# Side-chain substitutions in a nanobody against a DNA ligase BRCT domain

The surface this nanobody covers lies on the BRCT domain of DNA ligase from Hamiltonella defensa subsp. Acyrthosiphon pisum. It consists of two helical stretches and neighboring loops, with nonpolar side chains interspersed among charged ones.

Target sequence: KPNHPFRDKTVVLTGSLNAFTRDDLKAHLISLGAKVSGSVSKKTDFLIAGENPGSKAQKAEKSGIKIMNEPELIEFLKALKPEGTKV

Starting nanobody sequence: EVQLVESGGGLVKPGGSLRLSCAASGFDFDGAADAWFRQAPGKEREFVSAISLTGRTEYADSVKGRFTISRDNAKNSLYLQMNSLRAEDTAVYYCARAYLSYKNYGEENFDYWGQGTLVTVSS

Predicted complex (target, then binder):
Amino acid sequence: KPNHPFRDKTVVLTGSLNAFTRDDLKAHLISLGAKVSGSVSKKTDFLIAGENPGSKAQKAEKSGIKIMNEPELIEFLKALKPEGTKV
Amino acid sequence: EVQLVESGGGLVKPGGSLRLSCAASGFDFDGAADAWFRQAPGKEREFVSAISLTGRTEYADSVKGRFTISRDNAKNSLYLQMNSLRAEDTAVYYCARAYLSYKNYGEENFDYWGQGTLVTVSS
């Protein structure tokens, strides 16, 4: 069980994703221990905003929920990438 | 420390079959995508096949219908079943793992690579 920043966190995805398929990103976040929800609530820890994120992003902002766009998510996850194989 | 190790390469006649294996060890995560690439002598390394975290598969046009990718997460292993082999399939085959779930399978999106296993298809 990895000790990851997404462990036991509730994440909402909104907007159009360019770098990821929605299903693969959901599966990746779940594999890191996250719960992926369809709506923003008081329990929401992170919102991942693609293009044209709409009212969910506005609701998250007003509620003080951390919002990341795709580039920010990519950089966040890359910072946590395990060291690669040495030959 | 993380490692990918390919096996199952060898010499096979045209029309024959081989099954490649890739053992993943030391990873504290399942691959967001696992893939096979190949490099023939004097050529650039090219995409062969990938399987996503959700099980979605992709194949290069040149291998569709002949090659099948599969994964056994319980055994930390990736496989490539290669049927109806042709001389142009001769190459070193590499296993690769992506940390991020990019939908495009460019070589630059794979973070971890094995050392390769040689497949020779010859009469």

All structures and outcomes here are computed, and none is measured in an experiment. Residues are numbered sequentially along each chain, without an antibody numbering scheme.

In the starting model, the binder's CDR2 gathers around target D24, while its CDR3 reaches from target N18 and A19 to L77, K81 and P82. Each step makes one substitution in the parent sequence, the best design so far, and is judged against it.

## Step 1: L100->Y

The CDR3 substitution L100->Y ranks worse, so leucine stays. Leucine rests against target I74, L77 and K78; tyrosine keeps the last two but trades I74 for F20. A large ring with a polar tip may fit this mostly nonpolar patch less well than an aliphatic chain.

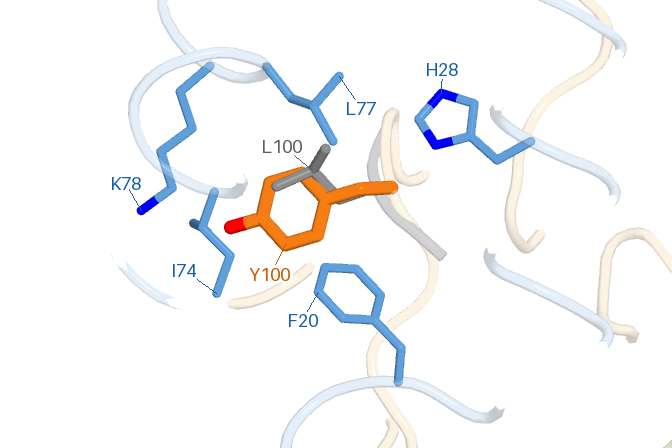
L100->Y is shown with the old side chain in gray, the new one in orange, and target residues including F20, I74, L77 and K78 in blue. Each close-up shows one of several predicted models, with close polar atoms joined by dashes; the description keeps to bonds found in a majority of the models.

## Step 2: L53->Q

In CDR2, L53->Q leaves the ranking about the same and is not adopted. Glutamine preserves leucine's contacts with target A27 and H28 and adds D24, while binder T54 gains a backbone hydrogen bond to D24. Extra contacts do not necessarily make a better design.

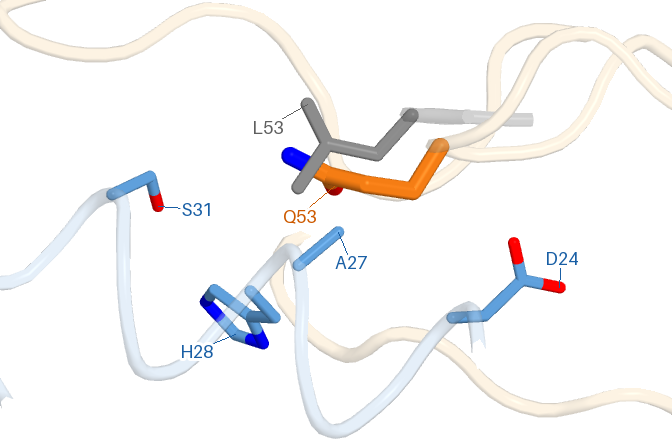
L53->Q is shown beside target D24, A27, H28 and S31.

## Step 3: Y99->H

Y99->H, in CDR3, is computed to be roughly neutral, and the parent sequence stands. Tyrosine lies against target L77, K81 and P82, whereas the smaller histidine only grazes H28, L77, L80 and P82. New contacts elsewhere, from binder T54 to target D24 and binder Y102 to target F20, may offset the looser fit.

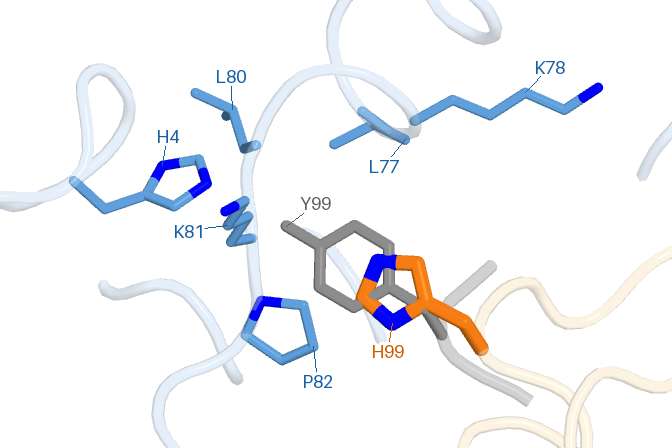
Y99->H is shown among target residues including L77, L80, K81 and P82.

## Step 4: S52->D

S52->D produces a large predicted loss and is discarded. This CDR2 serine hydrogen-bonds to target D24. The aspartate variant cannot be placed reliably on the target, so its contacts are unknown, but repulsion between two neighboring carboxylates is a plausible cause.

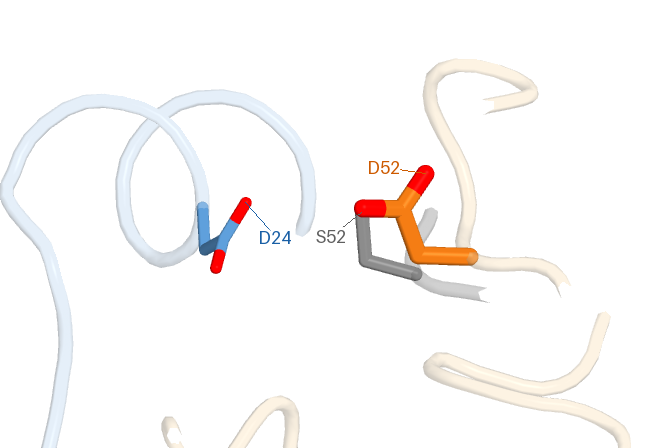
S52->D is shown with target D24.

## Step 5: S101->G

The CDR3 substitution S101->G makes little difference, and serine is retained. Serine sits against target D24, while glycine merely brushes A19 and F20. The serine side chain apparently contributes little in this parent sequence.

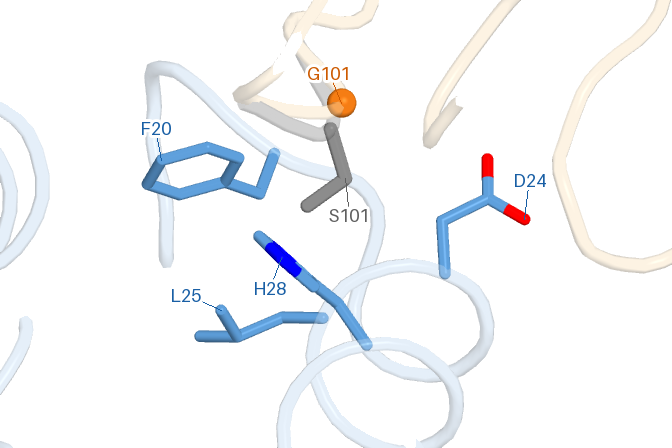
S101->G is shown with target F20, D24, L25 and H28.

## Step 6: Y102->E

Y102->E ranks about level with the parent sequence and is not kept. This CDR3 position shifts its contact from target A19 to F20. Binder T54 gains a backbone hydrogen bond to target D24 and binder Y99 reaches target H28, but binder V2 loses its backbone hydrogen bond to target T85. An aromatic ring seems dispensable here.

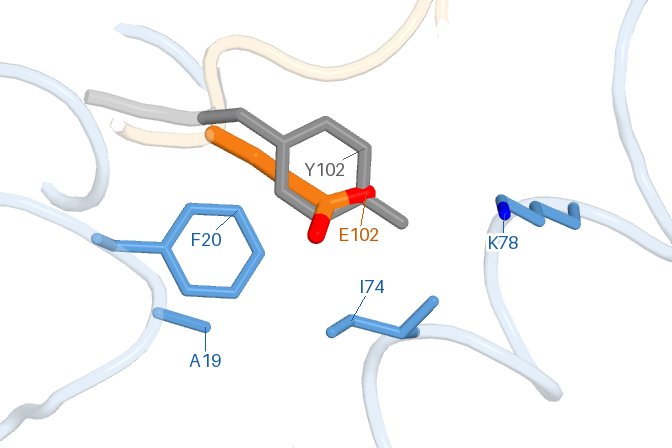
Y102->E is shown with target A19, F20, I74 and K78.

## Step 7: Y102->F

Removing the hydroxyl through Y102->F is also about neutral by the score, so tyrosine remains. Phenylalanine keeps target A19 and adds F20 and I74. The contacts do not explain why this broader nonpolar packing brings no advantage.

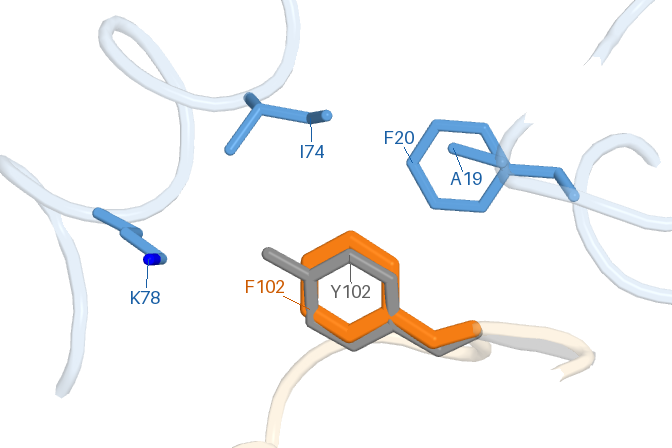
Y102->F is shown near target A19, F20, I74 and K78.

## Step 8: S101->T

S101->T yields no clear predicted change and is not carried forward. Threonine, one methyl group larger, touches target H28 as well as D24, and binder Y99 also meets that histidine. These additions may be balanced by lost packing between binder D111 and target K81, and between binder Y112 and target G84.

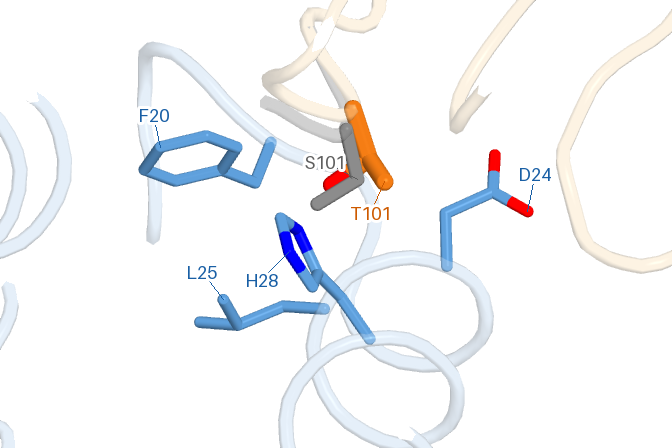
S101->T is shown beside target F20, D24, L25 and H28.

## Step 9: S101->Y

S101->Y is predicted to weaken binding and is rejected. Despite its size, tyrosine contacts only target D24, as serine does. Binder L53 loses target H28, and the backbone hydrogen bond from binder V2 to target T85 disappears, suggesting that the ring disturbs the wider fit.

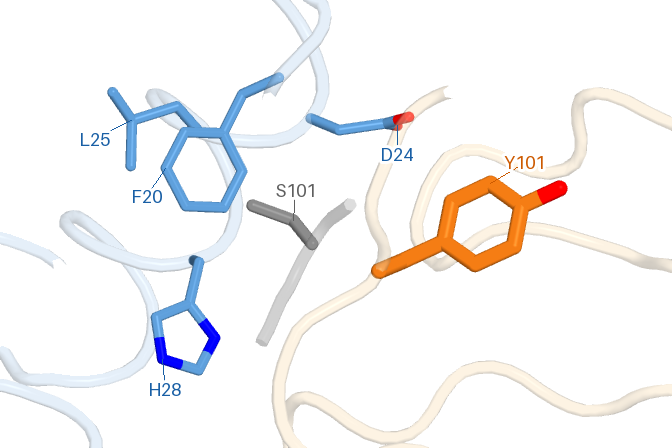
S101->Y is shown near target F20, D24, L25 and H28.

## Step 10: S101->M

S101->M is computed to be unfavorable, leaving the parent sequence unchanged. Methionine adds target H28 to the D24 contact, and binder Y102 gains target F20. These contacts alone do not explain the loss, although the series so far suggests a preference for small residues.

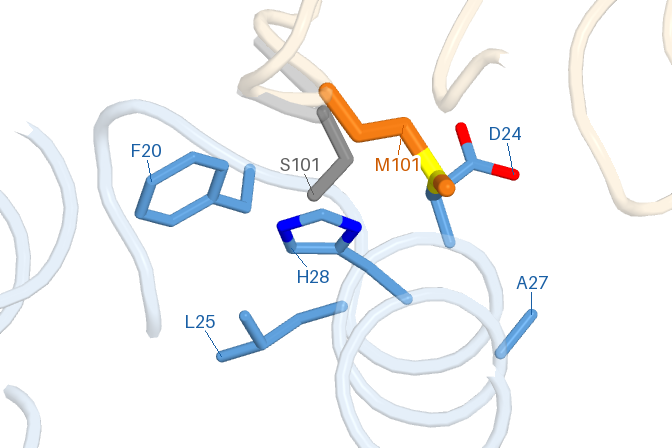
S101->M is shown with target F20, D24, L25, A27 and H28.

## Step 11: Y102->G

Y102->G is inferior by the score and is dropped. Tyrosine's packing against target A19 gives way to faint contact with A19 and F20. Binder S101 loses target D24, and hydrogen bonds vanish from binder K103 to target N18 and from binder V2 to target T85. Since glutamate and phenylalanine are tolerated, a side chain here may help hold the loop in shape.

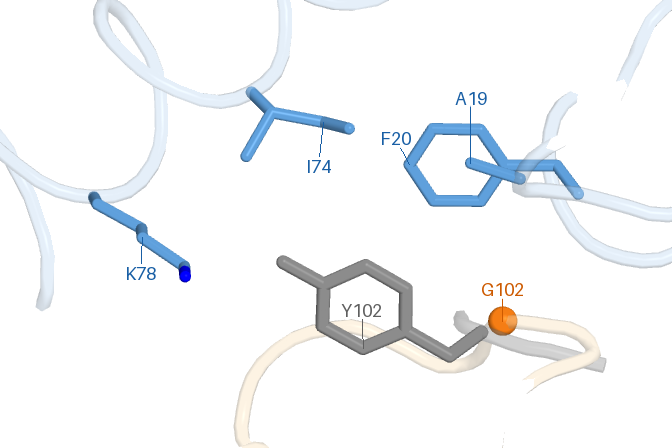
Y102->G is shown beside target A19, F20, I74 and K78.

## Step 12: Y99->W

Y99->W gives a predicted gain and enters the parent sequence. Like tyrosine, tryptophan lies against target K81 and P82. It also packs against target L80, hydrogen-bonds to the backbone of target L77, and uses its own backbone to bond with target H28.

The indole offers both a broad nonpolar face and an NH donor, a combination suited to the end of a helix, where backbone carbonyls are often available. This plausibly outweighs the loss of the hydrogen bond between binder V2 and target T85.

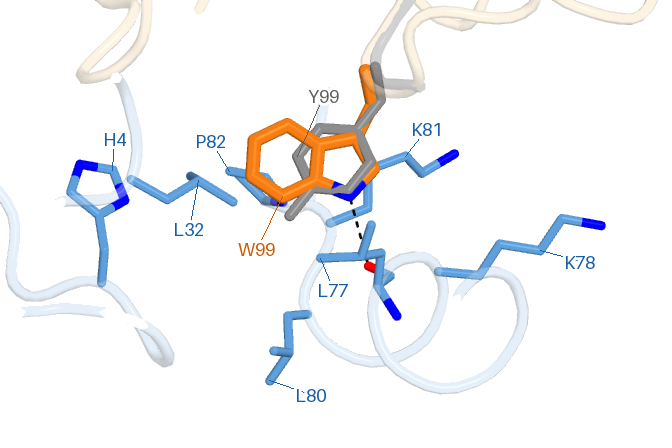
Y99->W is shown among target residues including L32, L77, L80, K81 and P82.

## Step 13: T54->S

The CDR2 substitution T54->S ranks better and is carried forward alongside W99. Serine retains the hydrogen bond to target D24 and the contact with D23, but no longer packs against D24. Binder D28 also gains contact with target N3. Removing the methyl group may let the hydroxyl serve the carboxylate with less crowding.

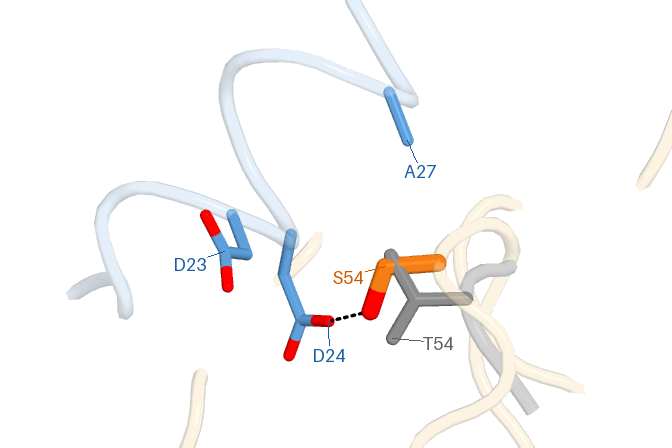
T54->S is shown with target D23, D24 and A27.

## Step 14: S101->N

S101->N brings a predicted loss, so serine stays. In the current parent sequence, serine touches target D24 and H28. Asparagine adds a hydrogen bond to D24 but gives up H28, and binder D28 loses target N3. The result again fits a size limit, even for a polar side chain.

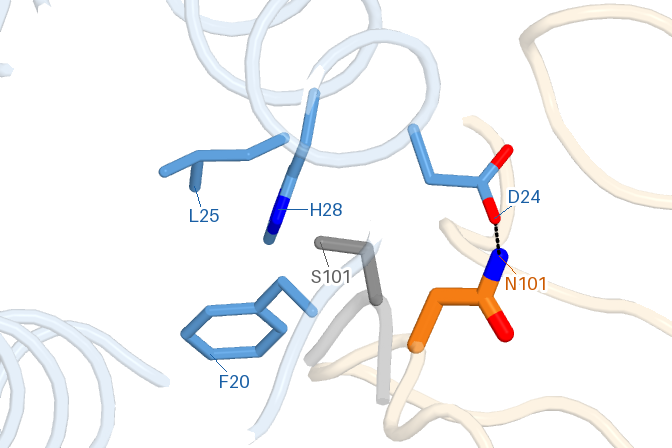
S101->N is shown with target F20, D24, L25 and H28.

## Step 15: L100->I

L100->I is predicted to strengthen binding and joins the parent sequence. Leucine at this stage contacts target L77 and K78; isoleucine holds both and adds F20. Binder S101 gains a hydrogen bond to target H28, and binder Y102 moves from target A19 to I74.

Tyrosine at position 100 also reaches target F20 yet ranks worse in an earlier parent sequence, so that contact is unlikely to be the whole explanation. Isoleucine's compact, beta-branched shape may seat the surrounding loop better.

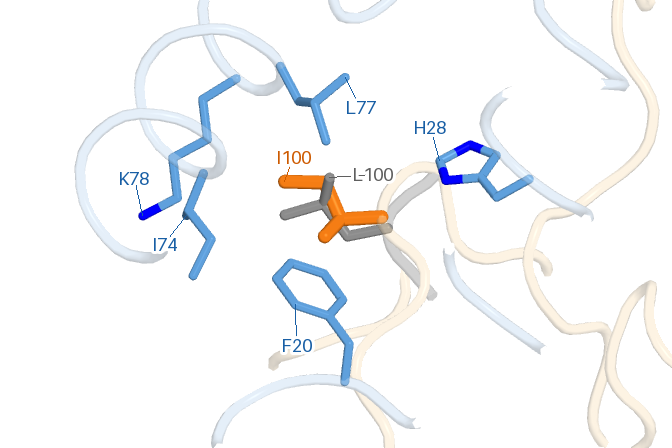
L100->I is shown with target F20, H28, I74, L77 and K78.

## Step 16: R56->L

R56->L, in CDR2, ranks worse, and arginine is retained. Arginine forms a salt bridge with target D24, which leucine scarcely reaches. Binder S54 gains packing against D24, but this apparently cannot replace the charge pairing.

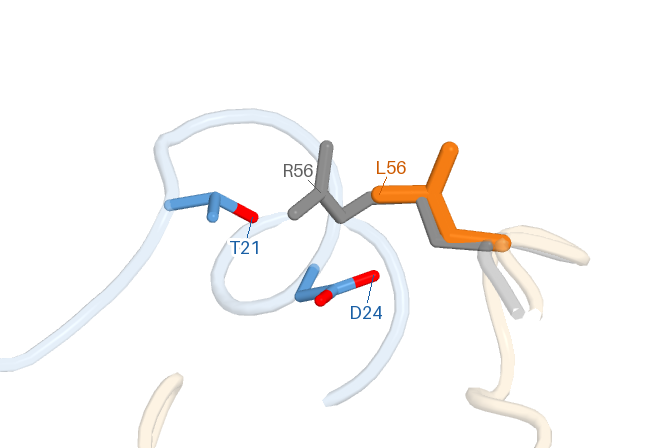
R56->L is shown with target T21 and D24.

## The resulting design

The best design combines T54->S, Y99->W and L100->I. It ranks far better than the starting nanobody, and its interface is predicted with confidence.

Final sequence: EVQLVESGGGLVKPGGSLRLSCAASGFDFDGAADAWFRQAPGKEREFVSAISLSGRTEYADSVKGRFTISRDNAKNSLYLQMNSLRAEDTAVYYCARAWISYKNYGEENFDYWGQGTLVTVSS

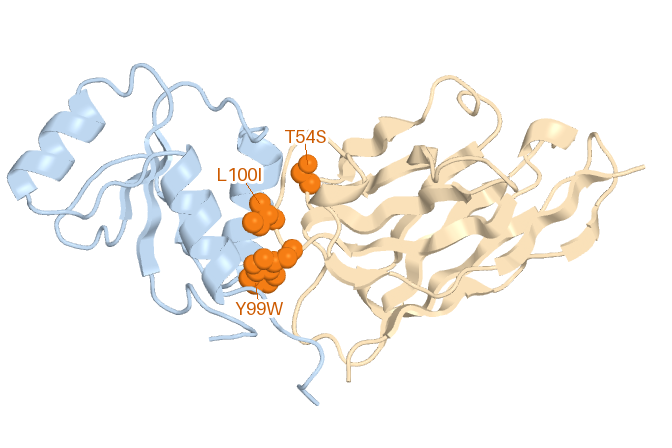
The whole final complex is shown with the target in pale blue, the binder in pale orange, and the side chains from T54->S, Y99->W and L100->I as orange spheres.

## What this target wants from a binder

Around target D24, the predictions favor small hydroxyl side chains at binder positions 52 and 54 and a positively charged arginine at 56. On the patch formed by target F20 and L77 through P82, they favor tryptophan at binder position 99, for packing and hydrogen bonding, and isoleucine at 100.

Binder position 101 does best with a small residue, while 102 accepts aromatic or acidic side chains and 53 accepts leucine or glutamine. In the model, binder K103 also bonds to the backbone of target N18 and A19, and binder D111 pairs with target K81, although neither is tested by substitution.

The predictions argue against aspartate at binder position 52 above all, and also against leucine at 56, tyrosine at 100, tyrosine, methionine or asparagine at 101, and glycine at 102.